The target was aldoketomutase.

Target sequence: MADKDAAKGVRPSVYGFGIGVSDLKRSNAFYTELLGMKRVMDFSLSHMDEIVLLYPDGGSSLVLMHWTDGSTRDYANNPVKIVVRLEDPKAVADKIRAAGYRIIREPEPAPEVGGFIVGFAKDPDGYLVELLDAKQS

Starting minibinder sequence: MSELEREVVRKFAKEEYGYSDEEVAKLLKESSNVLDEWFADAKTVEEYIAVLREFMPMYERVKPVQNN

The predicted pose of the binder on its target:
């Protein structure tokens, strides 16, 4: 497939999503070591540093952003939900708990969504992370 | 990154992905510190290549699309 032909089929999508984090190293460890994402790119801009994360087999990027310009930022408990599909959400929840982060809901069937497995955790800055089972089709 | 690692990356990107010198420079600017992490346990050229086979498809998904 030629690059021109691939570009011809491109449709709008959510290509990536950025979240502000208070500590890049800590948040990188959460999403890579506990949630299985991979770090792929860094950017050092004049006013912030960024780490770009992906799951290996598909999906949008997650961009971790930390301001470095001396500005005051409130990174805590912003009303953002990050939704991931995982091969084993229970195992991921166990890793998250073992690392000292909150599990809001154990991954279990949820009647409000037709019995699909749904779990919830908080990331290091309090972002809500929804843990879905990828094996459910 | 060591000079050996940089040369392996350059050769791999050019030979396997058709990168120009400009595209290699951009790759190294954006990902050399990342690749230090990916290469942390690699010791041989063959091991560096194995890492790059995993890394490059992911980099391709997030780099800006370049129109020719």
């Amino acid at each position: 497939m030629a690059d021109k032909d691939a570009a011809k089929g491109v449709r709008p999508s959510v290509y990536g999503f950025g979240i502000g984090v208070s500590d890049l190293k800590r948040s990188n460890a959460f999403y890579t070591e506990l949630l299985g994402m991979k770090r792929v790119m860094d950017f050092s801009l004049s006013h912030m540093d960024e780490i770009v994360l992906l799951y290996p087999d598909g999906g949008s990027s997650l961009v971790l952003m930390h301001w470095t310009d001396g500005s005051t930022r409130d990174y805590a408990n912003n009303p953002v939900k990050i939704v991931v599909r995982l091969e084993d959400p229970k195992a991921v929840a166990d890793k998250i708990r073992a690392a000292g982060y909150r599990i809001i809901r154990e991954p279990e069937p949820a009647p409000e969504v037709g019995g699909f497995i749904v779990g919830f955790a908080k990331d290091p800055d309090g972002y809500l992370v929804e843990l879905l089972d990828a094996k459910q089709s | 990154m060591s000079e050996l690692e940089r040369e392996v990356v350059r050769k791999f990107a050019k030979e396997e992905y058709g990168y120009s010198d400009e595209e290699v420079a951009k790759l190294l600017k954006e990902s050399s510190n990342v690749l230090d992490e990916w290469f942390a346990d690699a010791k041989t050229v063959e091991e560096y290549i194995a890492v790059l086979r995993e890394f490059m498809p992911m980099y391709e998904r997030v780099k800006p699309v370049q129109n020719n």

None of these binders was made or assayed, and all structures and binding effects are computed predictions.

## Variant 1: positions 34 and 65

Alanine in place of Val34 and methionine in place of Val65 — predicted effect: strongly favorable for binding. On binder helix 2, the alanine stayed against target Arg39 and Val40 but gave up Met41. On helix 3, the longer methionine reached target Tyr15 and Val52, where valine had made no lasting contact. Hydrogen bonds also formed from binder Asn33 to target Asp42 and from binder Glu37 to target Asn28. Closer seating of helix 2 and added hydrophobic contact may both have helped, but neither edit was tried alone. This variant became the reference.

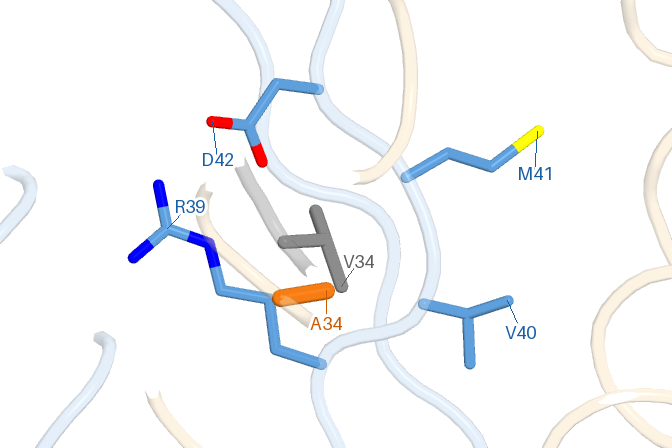
Alanine (orange) in place of binder Val34 (gray), with target Arg39, Val40, Met41 and Asp42 in blue. In every panel, a dashed line is a polar contact in that particular model; the description keeps to bonds found in a majority of the models.

## Variant 2: positions 55 and 65

With alanine in place of Phe55 and glutamine in place of Met65, the target was predicted to be held far more weakly than by the reference. Both edits lay on binder helix 3. Alanine lost the ring's contact with target Val40, while glutamine only grazed target Tyr15 and left Val52. Reduced hydrophobic packing was the likely cause, though each edit's share was unknown. Neither was kept.

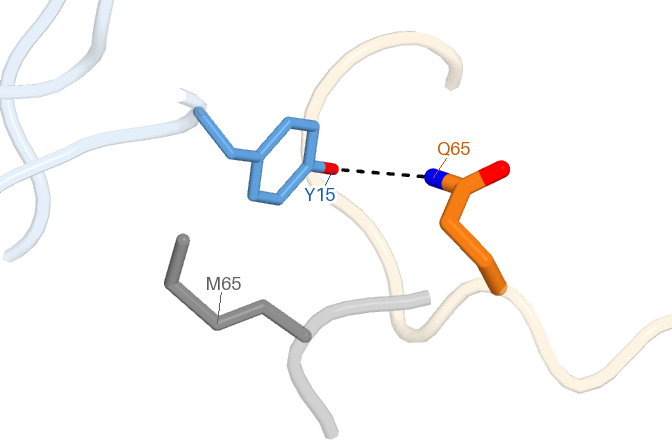
Glutamine in place of binder Met65 near target Tyr15, with the old binder overlaid on the new pose.

## Variant 3: position 37

The variant with valine in place of Glu37 was a weaker predicted binder than the reference. From helix 2, glutamate had lain against target Arg39, formed a salt bridge with it and hydrogen-bonded to target Asn28. Short, uncharged valine kept none of this, which probably explained the decline. Glu37 stayed.

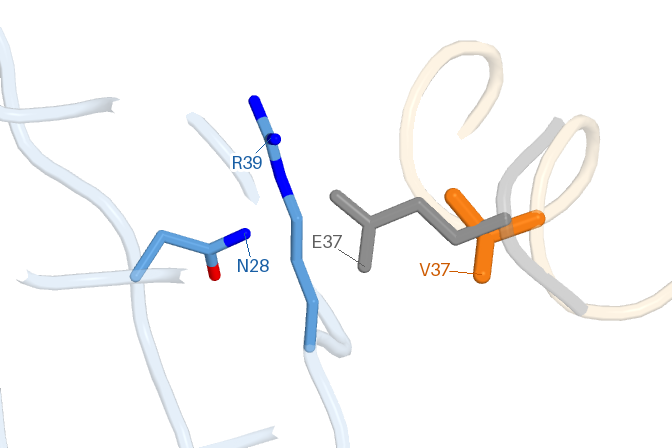
Valine in place of binder Glu37, with target Asn28 and Arg39.

## Variant 4: position 30

Glutamine in place of Glu30 — predicted effect: favorable for binding. Both residues at this helix 2 position made a backbone-to-backbone hydrogen bond with target Asp42 and rested on target Phe43. The gains appeared on helix 3, where binder Pro64, Met65 and Gln66 picked up target Tyr15, Phe43 and Met41, respectively. Removing a negative charge near Asp42 may have eased the fit, although the local contacts did not explain the gain. This variant became the reference.

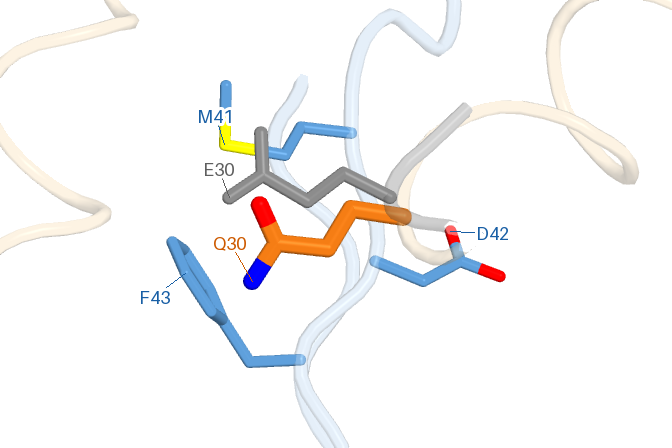
Glutamine in place of binder Glu30, with target Met41, Asp42 and Phe43.

## Variant 5: position 33

With arginine in place of Asn33, the target was predicted to be held about as tightly as by the reference. On helix 2, asparagine's hydrogen bond to target Asp42 gave way to packing against the same residue, and the new positive charge sat near target Arg39. Attraction to one neighbor may have offset repulsion from the other. The edit was not carried forward.

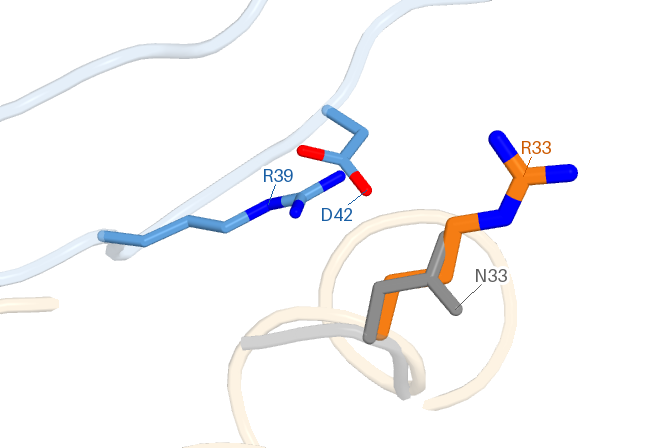
Arginine in place of binder Asn33, with target Arg39 and Asp42.

## Variant 6: position 58

The variant with phenylalanine in place of Met58 was a far weaker predicted binder than the reference. The ring on helix 3 touched the same target residues as methionine: Lys38, Val40, Leu54 and Pro56. However, binder Tyr59 lost target Val40, and binder Arg61 lost its hydrogen bonds to the backbone of target Gly58 and Gly59. The rigid ring seemed to fit less well than a flexible chain, displacing its neighbors. Met58 was retained.

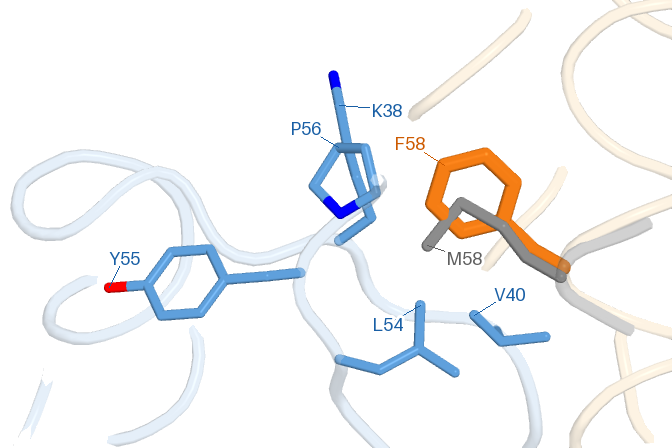
Phenylalanine in place of binder Met58, with target Lys38, Val40, Leu54 and Pro56.

## Variant 7: positions 34 and 65

Tyrosine in place of Ala34 and phenylalanine in place of Met65 — predicted effect: strongly unfavorable for binding. In the reference, the alanine sat against target Arg39 and Val40, and the methionine against target Tyr15, Phe43 and Val52. The variant could not be placed reliably on the target, so its contacts were unknown. Crowding by either ring was plausible but unproven. Both edits were dropped.

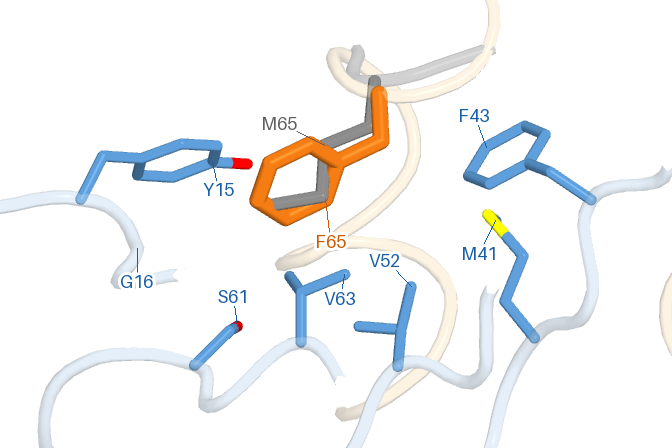
Phenylalanine in place of binder Met65, with target residues including Tyr15, Met41, Phe43 and Val52.

## Variant 8: positions 58 and 66

With isoleucine in place of Met58 and methionine in place of Gln66, the modelled hold on the target was weaker than the reference's. On helix 3, Met66 added target Val52 to glutamine's contacts with Met41 and Phe43. Ile58 kept target Val40, Leu54 and Pro56 but lost Lys38. Binder Tyr59 again left target Val40, and binder Arg61 lost target Leu54 and its hydrogen bond to the Tyr55 backbone. The resemblance to variant 6 suggested a poor fit for the branched isoleucine, though the edits were not separated. Neither was kept.

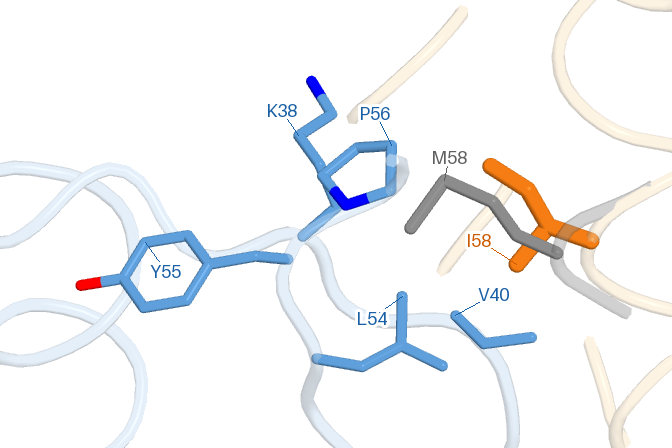
Isoleucine in place of binder Met58, with target Lys38, Val40, Leu54 and Pro56.

## Variant 9: position 38

The variant with aspartate in place of Trp38 was computed to bind more weakly than the reference. On helix 2, tryptophan had lain along target Lys38 and hydrogen-bonded to the backbone of target Arg39. Aspartate traded both for a salt bridge with that lysine, and binder Val62 lost target Leu54. The charge pair apparently did not repay those losses, so Trp38 stayed.

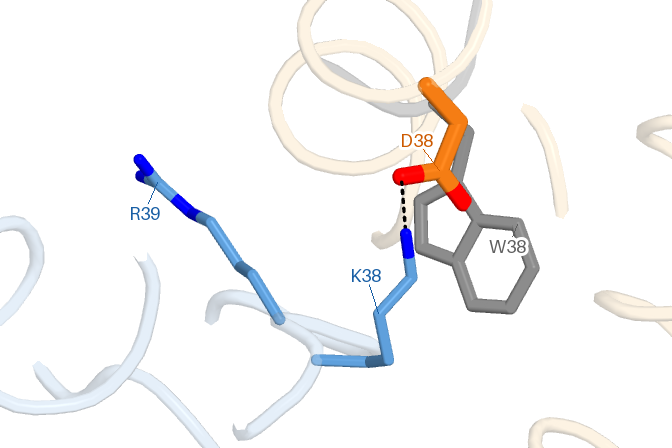
Aspartate in place of binder Trp38, with target Lys38 and Arg39.

## Variant 10: position 37

Histidine in place of Glu37 — predicted effect: strongly unfavorable for binding. Histidine, mostly uncharged at neutral pH, found no stable partner where glutamate had engaged target Asn28 and Arg39. Losing those polar links probably hurt, but the contacts did not explain why histidine cost more than valine. The reference stood.

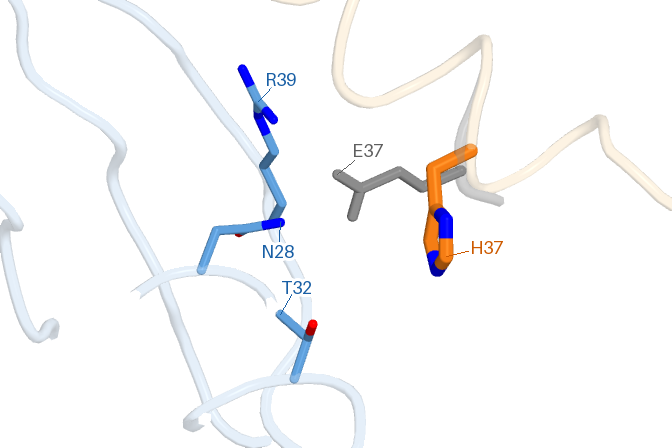
Histidine in place of binder Glu37, with target Asn28, Thr32 and Arg39.

## Variant 11: position 37

With leucine in place of Glu37, the target was expected to be held more weakly than by the reference. Leucine still leaned on target Arg39 but could form neither the salt bridge nor the hydrogen bond to target Asn28. Binder Tyr59 also lost target Val40. Packing alone appeared insufficient here, and the edit was set aside.

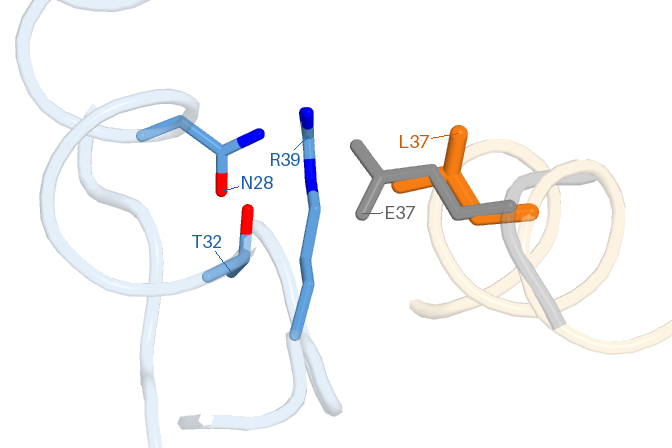
Leucine in place of binder Glu37, with target Asn28, Thr32 and Arg39.

## Variant 12: position 38

The variant with glutamate in place of Trp38 was a weaker predicted binder than the reference. Like aspartate, glutamate formed a salt bridge with target Lys38 while giving up the ring's packing and its hydrogen bond to the target Arg39 backbone. Binder Val62 again lost target Leu54. The longer acid did not repair the loss, suggesting that the indole's broad face and NH donor mattered more than charge. Trp38 was retained.

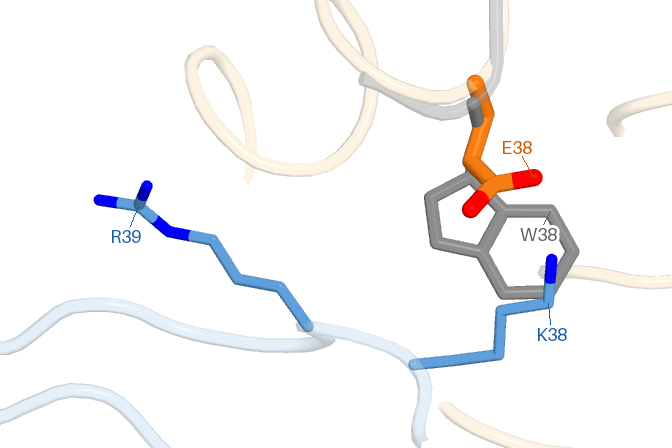
Glutamate in place of binder Trp38, with target Lys38 and Arg39.

## Variant 13: positions 37 and 61

Methionine in place of Glu37 and glutamate in place of Arg61 — predicted effect: unfavorable for binding. Methionine touched target Thr32 and Arg39 but made no polar links. On helix 3, arginine had hydrogen-bonded to the backbone of target Tyr55, Pro56, Gly58 and Gly59. Glutamate, whose side chain cannot donate to carbonyls, lost this loop while keeping the backbone bond to target Tyr15 and contact with Leu54. Binder Val62 came away from Leu54. Either edit could have caused the decline, and neither was kept.

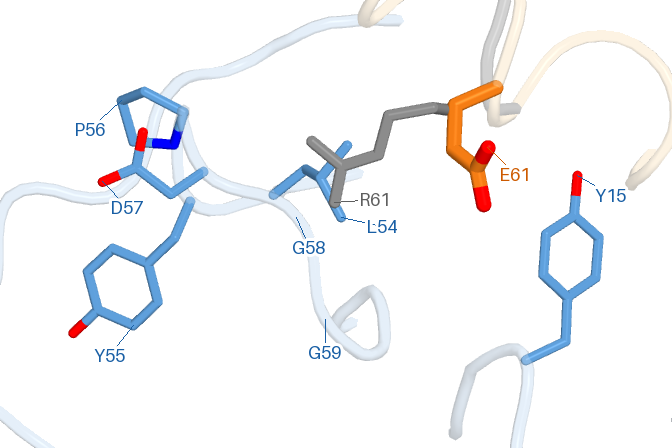
Glutamate in place of binder Arg61, with target Tyr15 and Leu54 through Gly59.

## Variant 14: positions 34 and 61

With glutamate in place of Ala34 and leucine in place of Arg61, the predicted hold on the target was far weaker than the reference's. No trustworthy arrangement of the complex emerged. By inference, glutamate may have been too large beside target Arg39 and Val40, and leucine lacked the donors that had bound the target loop. The reference was unchanged.

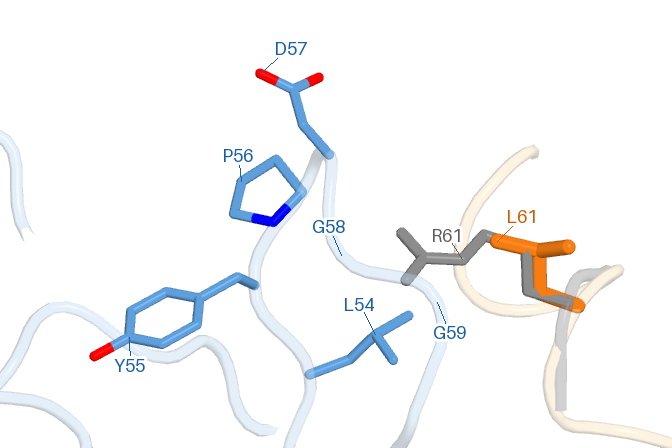
Leucine in place of binder Arg61, with target Leu54 through Gly59.

## Variant 15: position 55

The variant with methionine in place of Phe55 was modelled as a weaker binder than the reference. Both side chains reached target Val40 from helix 3, so the contacts did not account for the difference. The ring may have filled the space better or steadied the binder's fold, consistent with the alanine-containing variant 2. Phe55 stayed.

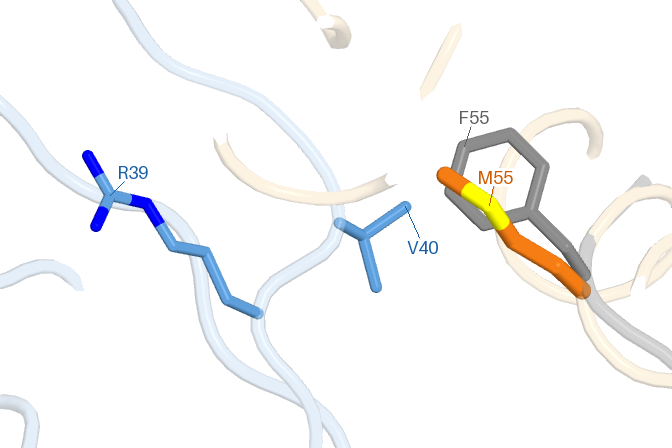
Methionine in place of binder Phe55, with target Arg39 and Val40.

## Variant 16: position 31

Phenylalanine in place of Ser31 — predicted effect: strongly unfavorable for binding. The serine on helix 2 had hydrogen-bonded to the backbone of target Val40. The variant's position on the target was too uncertain to assign contacts. A bulky ring without a hydroxyl probably removed that bond and obstructed the helix's approach to the strand. The edit was dropped.

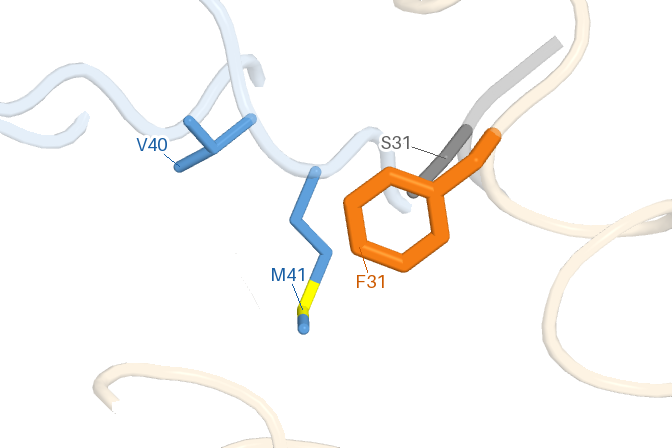
Phenylalanine in place of binder Ser31, with target Val40 and Met41.

## The resulting design

The best design overall was variant 4, with glutamine in place of Glu30, alanine in place of Val34 and methionine in place of Val65. It was predicted to bind far better than the start, and its interface was modelled with confidence.

Final sequence: MSELEREVVRKFAKEEYGYSDEEVAKLLKQSSNALDEWFADAKTVEEYIAVLREFMPMYERVKPMQNN

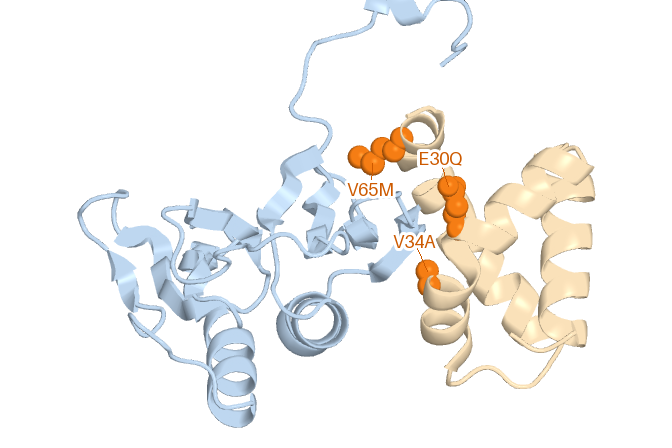
The whole final complex, with the target pale blue, the binder pale orange and the side chains that differ from the start as orange spheres.

## What the target wants from a binder

The predictions favored two helices set against the target strand from Lys38 to Phe43. On binder helix 2, they preferred small residues close to that strand: serine at 31 for its bond to the target backbone and, on evidence from paired edits, alanine at 34. They favored glutamate at 37 to engage target Arg39 and Asn28, tryptophan at 38 to combine packing with a hydrogen bond, and neutral glutamine over glutamate at 30. Position 33 accepted asparagine or arginine.

On binder helix 3, they favored hydrophobic coverage of target Val40, Met41, Val52 and Leu54, with an aromatic ring at 55 and flexible methionines at 58 and 65. Binder Tyr59 and Val62, never varied, completed that surface, while binder Arg61 supplied donors to the target loop from Tyr55 to Gly59. Support for positions 61 and 65 came only from paired edits.

The predictions disfavored bulk at binder position 31 and probably 34, uncharged replacements at 37, acids at 38, and rigid or possibly branched side chains at 58. A new salt bridge or hydrophobic contact was no assurance of better predicted binding when existing hydrogen bonds and packing were lost along the way.